Design review of a minibinder against a SnoaL-like protein

The target is a SnoaL-like domain-containing protein from Betaproteobacteria.

Target sequence: MTLDQLICFYNDFAPDSVARFPEFYSADAYFKDPFNEVRGITAIQRIFTHMFGQVAEPRFVVTEKVVDQHGAMLVWEFYFRVRLWGKGKAQVMRGVSHLRFDAEGKVNYHRDYWDTGEELYMKLPGLGTLMRGLRRVLAA

Starting binder sequence: QSFLDELDEEEDEIGMEYLEVMDEIKEYLESNGEKDTKAAKEKFKAFYKKKAPNQNNEEAVEEFEEAL

All structures and outcomes here are computed predictions, and none has been checked by experiment.

1. D12H + K26A ranks higher than the starting design and becomes the current lead. In binder helix 1, D12 hydrogen-bonds to target T116. H12 instead lies against target F35 and Y121 and hydrogen-bonds to Y121 and the P34 backbone, plausibly because its ring suits a site that is both aromatic and polar. Further along the helix, A26 gives up most of the lysine's contact with target L84. The histidine is the likelier source of the gain, though neither replacement is tested alone.

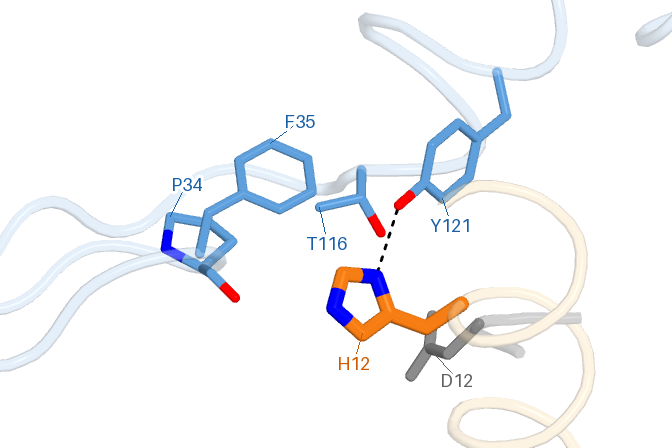
D12H beside target P34, F35, T116 and Y121, with the old side chain gray, the new one orange and target residues blue. In every panel, a dashed line is a polar contact in that particular model; a bond that most other predictions lack is treated as absent in the text.

2. L7D + H12L + G15A ranks lower than the current lead and is dropped. All three sit in helix 1. L12 still meets target F35 but cannot form the histidine's hydrogen bonds, and D7 puts a charge against the nonpolar target L138. These costs may outweigh the new packing of A15 on target Y121 and a salt bridge gained between binder D23 and target R83.

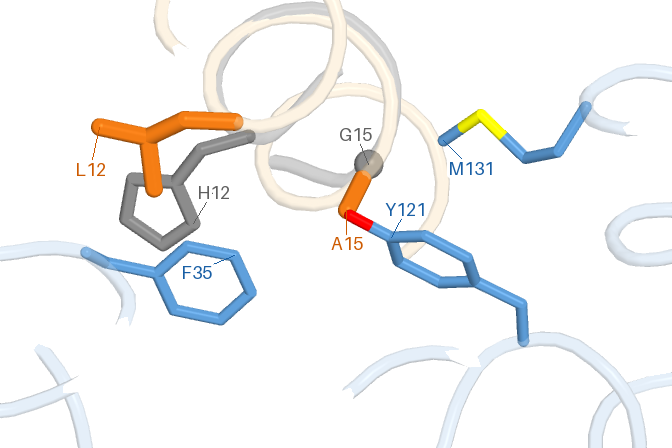
H12L + G15A near target F35, Y121 and M131, with the old binder laid onto the new pose.

3. E11G + Y18H + L19F is predicted to weaken binding greatly and is not kept. The variant has no reliable bound structure, so only the old helix 1 contacts offer clues. E11 forms a salt bridge with target R135, L19 rests on target F35, and Y18 fits against target W85, L124 and L127 while hydrogen-bonding to the P125 backbone. Glycine removes the charge and tends to loosen helices, and histidine may be too short to stand in for tyrosine.

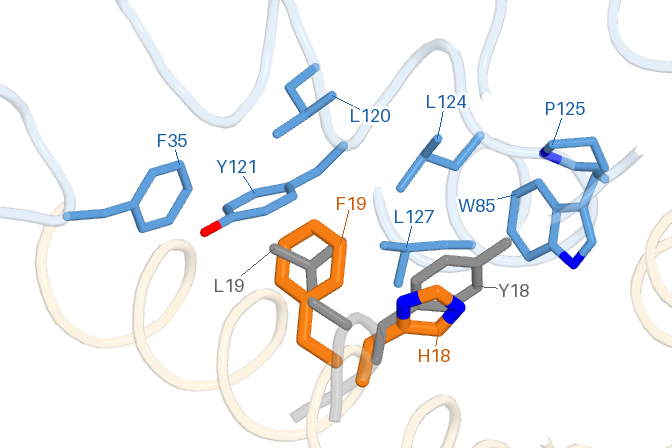
Y18H + L19F with target F35, W85, L124, P125 and L127.

4. E11Y + M16K + Y18H also ranks far worse, leaving the lead unchanged. Its placement on the target is uncertain. Tyrosine removes the acid that pairs with target R135, and lysine brings a charge to where binder M16 meets target F35. Y18H is shared with the previous variant, but both also replace E11, so the histidine cannot be singled out.

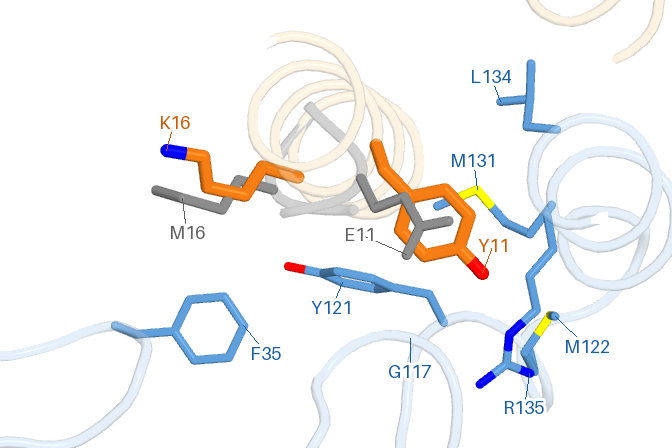
E11Y + M16K with target F35, Y121, M131 and R135.

5. With L19I + F47Q + A67E, the design ranks far lower and is set aside. No dependable complex emerges. In the current lead, A67 in helix 3 tucks against target W85 and P125, with a backbone hydrogen bond to target K87, and glutamate may be too large and polar for that spot. The other replacements alter the side chain on target F35 and remove a helix 2 aromatic that only grazes the target and may support the binder's core.

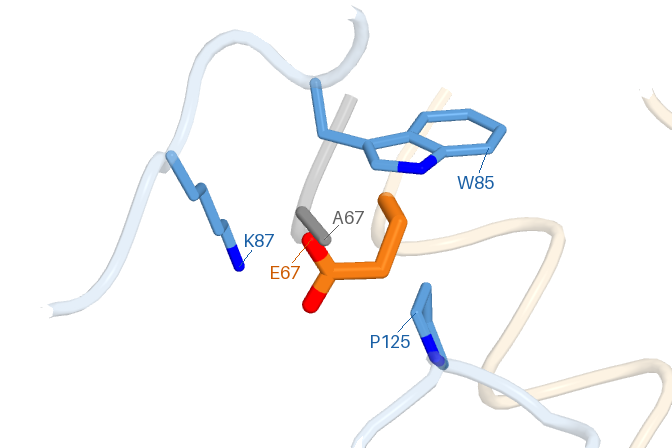
A67E beside target W85, K87 and P125.

6. E11F + F64Y + A67S is predicted to weaken binding, so the current lead stays. F11 finds packing on target L134, R135 and L138 but gives up the salt bridge. In helix 3, both Y64 and S67 lose contact with target W85, and the backbone bond to target K87 disappears. The added nonpolar contacts, including binder F47 on target L130, apparently do not compensate.

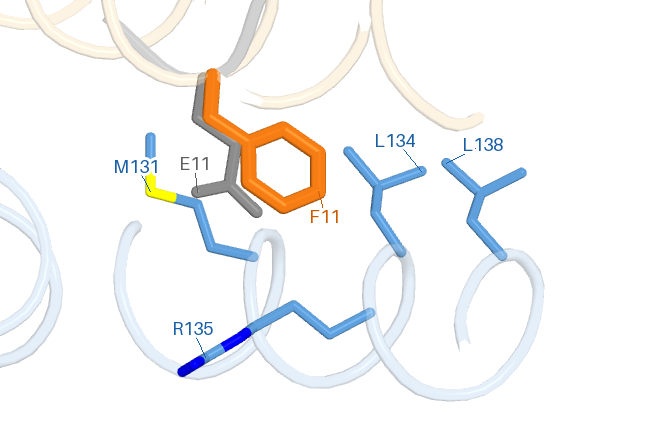
E11F among target M131, L134, R135 and L138.

7. F64S + E66D + L68F ranks far worse and is discarded. The variant cannot be placed with confidence. In the current lead, F64 and L68 near the binder's C-terminus both lie on target W85, L68 also meets target L84, and E66 merely brushes target K87. Losing the large hydrophobic ring at position 64 is a plausible cause, although a bulkier residue 68 could contribute.

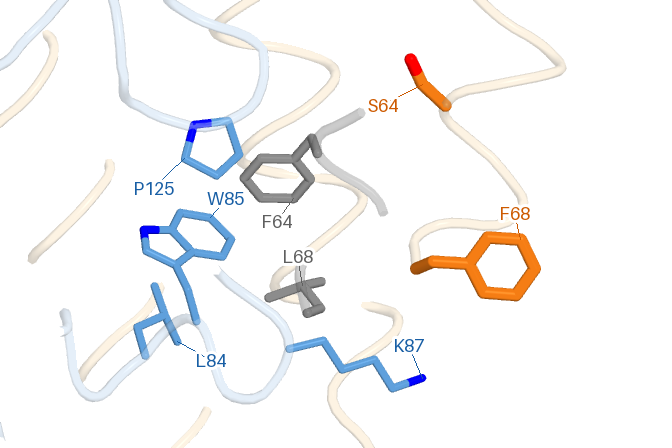
F64S + L68F near target L84, W85, K87 and P125, with the variant laid onto the earlier pose.

8. I14V + G15L + M22T is predicted to strengthen binding, and all three helix 1 replacements are carried forward. Where glycine hardly reaches the target, L15 packs against target F35, L120 and Y121, suggesting that it fills a vacant hydrophobic space. V14 keeps target M131 and adds L130, while T22 keeps target L84 and W85. The hydrogen bond to target Y121 passes from binder H12 to E11, and binder M16 and L19 leave target F35.

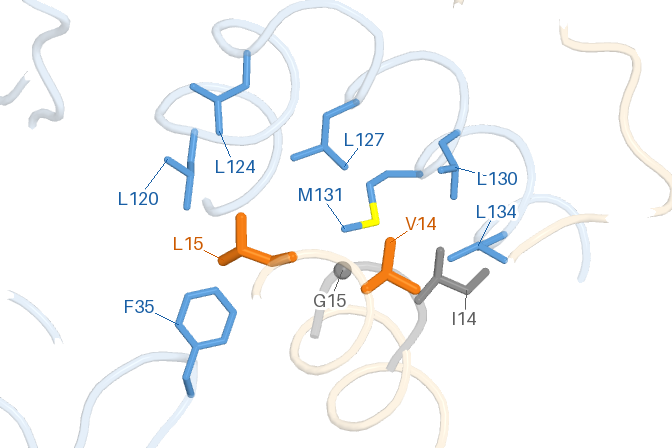
I14V + G15L with target F35, L120, L130 and M131.

9. H12A + Y48I + F64R ranks far below the current lead and goes no further. With no trustworthy pose, the explanation rests on what is removed: a ring from each binder helix. H12 covers target F35, Y48 covers target L130, and F64 covers target L84 and W85. A charged arginine seems a poor substitute on that last patch, but the three effects cannot be separated.

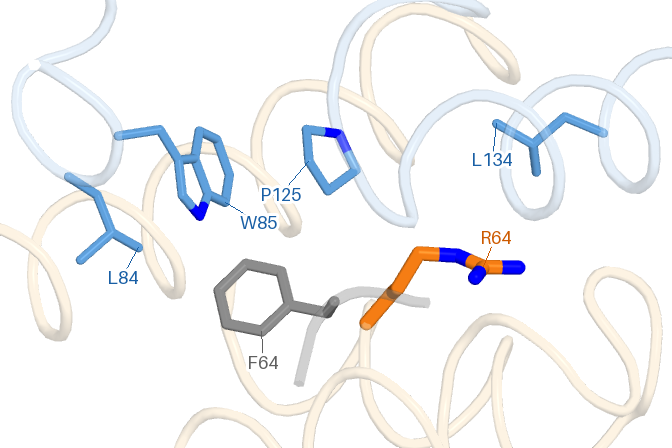
F64R near target L84, W85 and P125, with the variant superposed on the earlier pose.

10. L7E + D8S + M16Q ranks better and takes over as the current lead. In helix 1, M16 simply touches target Q54, whereas Q16 hydrogen-bonds to both target H50 and Q54. An amide can donate and accept such bonds, which probably suits this polar spot. S8 makes only glancing contact, and binder positions 3 and 7 let go of target L138, so that N-terminal packing appears dispensable.

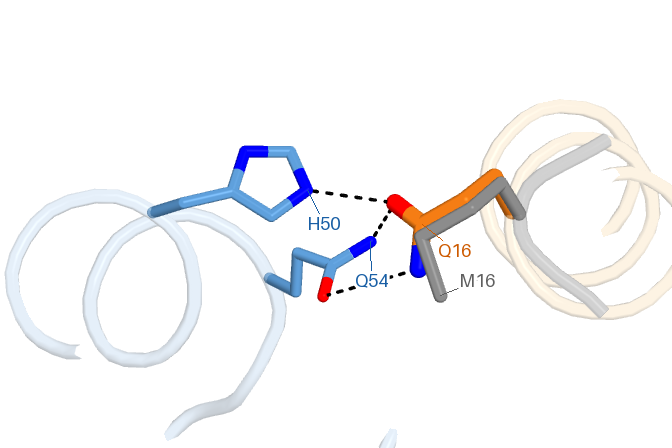
M16Q beside target H50 and Q54.

11. For F3M + E7Y + L15D, predicted binding is much weaker, and the variant is rejected. D15 sits against target F35 and Y121 but loses the leucine's contact with target L120. Burying a carboxylate in this hydrophobic patch is the likely penalty. Earlier in helix 1, M3 stays clear of the target, while Y7 gains a hydrogen bond to target R135 and packing on L138 without rescuing the design.

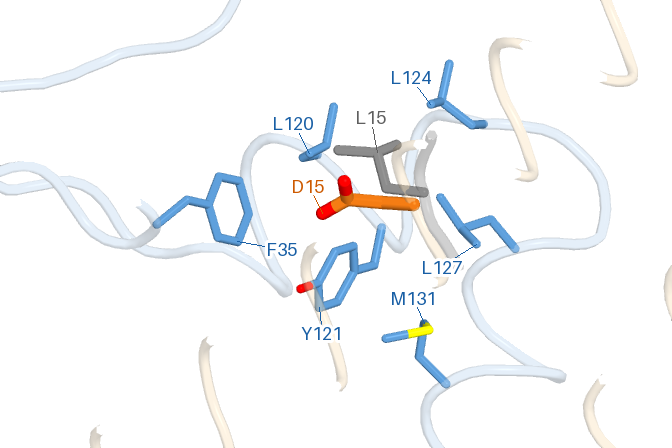
L15D among target F35, L120, Y121, L124, L127 and M131.

12. Y48A + A52V + N56D ranks higher, making it the current lead. A48 in helix 2 largely releases target L130, while V52 in the following loop now packs on target L130, G133 and L134. In helix 3, D56 forms a salt bridge with target R136, where asparagine has no lasting contact. Binder E10 also gains target L138, although binder Q55 loses its hydrogen bond to the target L130 backbone. Repacking and charge pairing may both contribute.

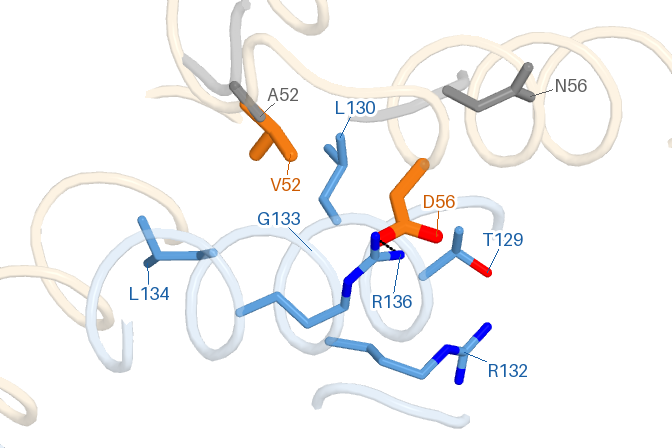
A52V + N56D with target L130, G133, L134 and R136.

13. L15M + Q16N + I25L ranks far worse and is not adopted. Among these helix 1 replacements, M15 keeps the leucine's partners, target F35 and L120. N16, one carbon shorter than glutamine, loses the hydrogen bonds to target H50 and Q54, and L25 nearly leaves target L84. The salt bridge from binder E34 to target K87 also goes. Reach and shape seem to matter even when chemistry is conserved.

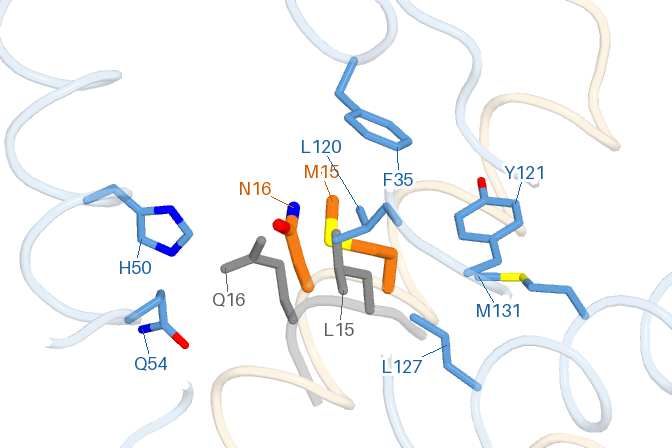
L15M + Q16N with target F35, H50, Q54 and L120.

14. E30L + A48L + L68V is expected to weaken binding sharply, and the current lead stands. No convincing bound arrangement is found. L30 removes a helix 1 salt bridge to target R83, and V68 shortens the terminal side chain that lies on target L84. L48 restores bulk in helix 2 and might crowd binder V52, which is absent from the earlier leads that accommodate Y48.

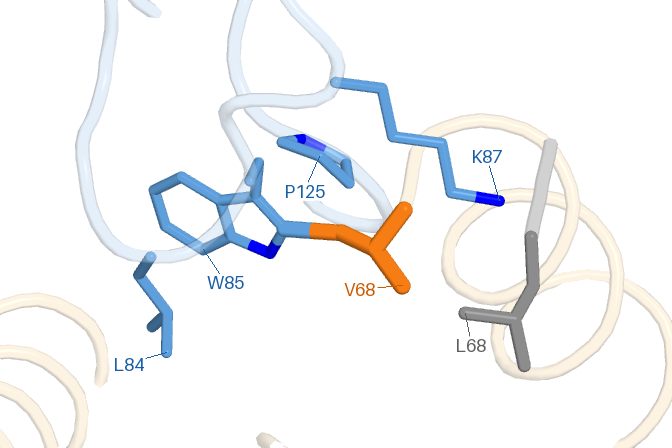
L68V near target L84, W85, K87 and P125.

15. K51S + A67L ranks lower and is left behind. Position 51 in helix 2 only skims target L134 with either residue. In helix 3, L67 keeps target W85 and gains L84 and K87, including a backbone hydrogen bond, but loses P125. Binder I25 and A26 switch from target L84 to W85, and binder E34 loses its salt bridge to target K87. The larger side chain appears to disturb the fit around this target loop.

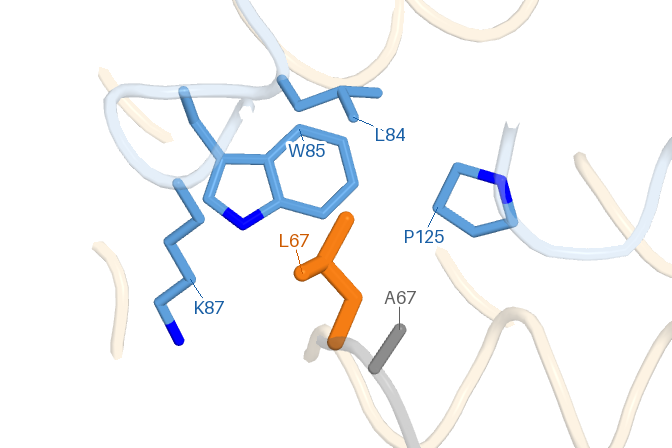
A67L beside target L84, W85, K87 and P125.

16. E10F + I25R + A26V ranks far lower, so none of these helix 1 replacements is retained. The complex is too uncertain to read new contacts from. In the current lead, E10 touches target L138, I25 touches target L84, and A26 sits against target R83 and L84. R25 would put a positive charge on a nonpolar contact close to target R83, and valine is less favorable in a helix than alanine. Either could be costly.

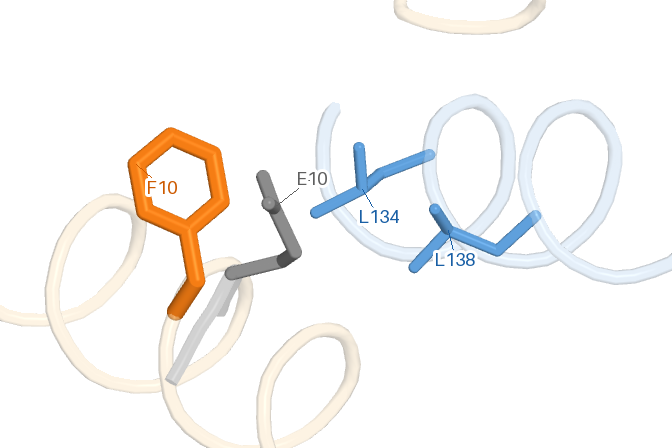
E10F near target L134 and L138, with the variant overlaid on the earlier pose.

17. V14I + A60T is predicted to weaken binding greatly and is dropped. I14 in helix 1 retains the valine's contacts with target M131 and L134. In helix 3, T60 keeps target G126 and L130 but loses T129, while binder V52, N54 and D56 all lose contact with target G133. Threonine may push the closely fitting helices out of alignment. Other contacts form, however, and the changes only partly explain so large a fall.

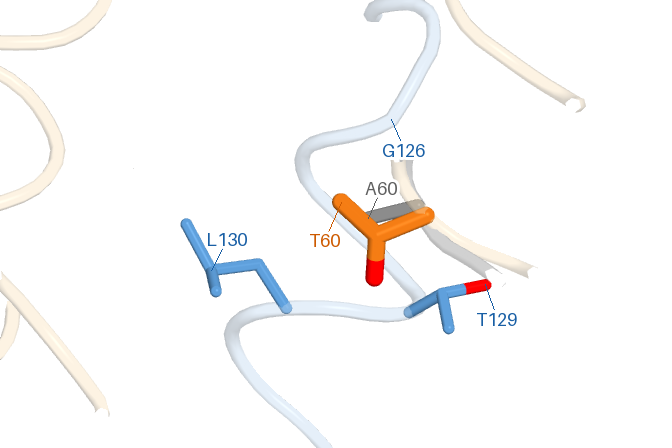
A60T against target G126, T129 and L130.

The best design overall is variant 12, which ranks far better than the start and has a confidently predicted interface. It carries L7E + D8S + D12H + I14V + G15L + M16Q + M22T + K26A + Y48A + A52V + N56D.

Final binder sequence: QSFLDEESEEEHEVLQEYLEVTDEIAEYLESNGEKDTKAAKEKFKAFAKKKVPNQDNEEAVEEFEEAL

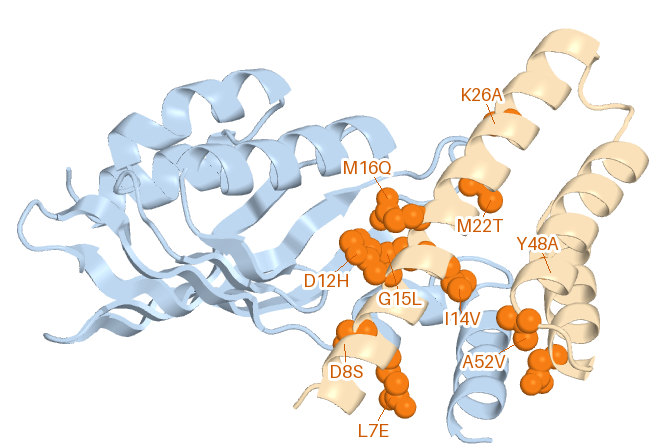
The final complex, with the target pale blue, the binder pale orange and side chains that differ from the start as orange spheres.

The predictions favor a binder whose first helix covers the target's hydrophobic surface: leucine at 15 on target F35 and L120, histidine at 12 on F35, valine at 14 on target M131 and L134, and tyrosine at 18 on target L124, P125 and L127. Binder V52 extends this surface to target L130, while binder I25, F64 and L68 supply nonpolar packing around target L84 and W85. Alanine appears to suit the close approaches at binder positions 60 and 67.

Around that packing, the models favor polar side chains with suitable reach and charge. Binder Q16 bonds to target H50 and Q54, and binder acids meet the target's basic residues: E11 with R135, D56 with R136, E59 with R132, E34 with K87, and D23, E27 and E30 with R83.

The predictions argue against a charge at binder position 15 or 25, a shorter amide at 16, extra bulk at 60 or 67, and giving up E11, Y18 or F64. Because every variant combines replacements, these preferences for individual positions remain inferences.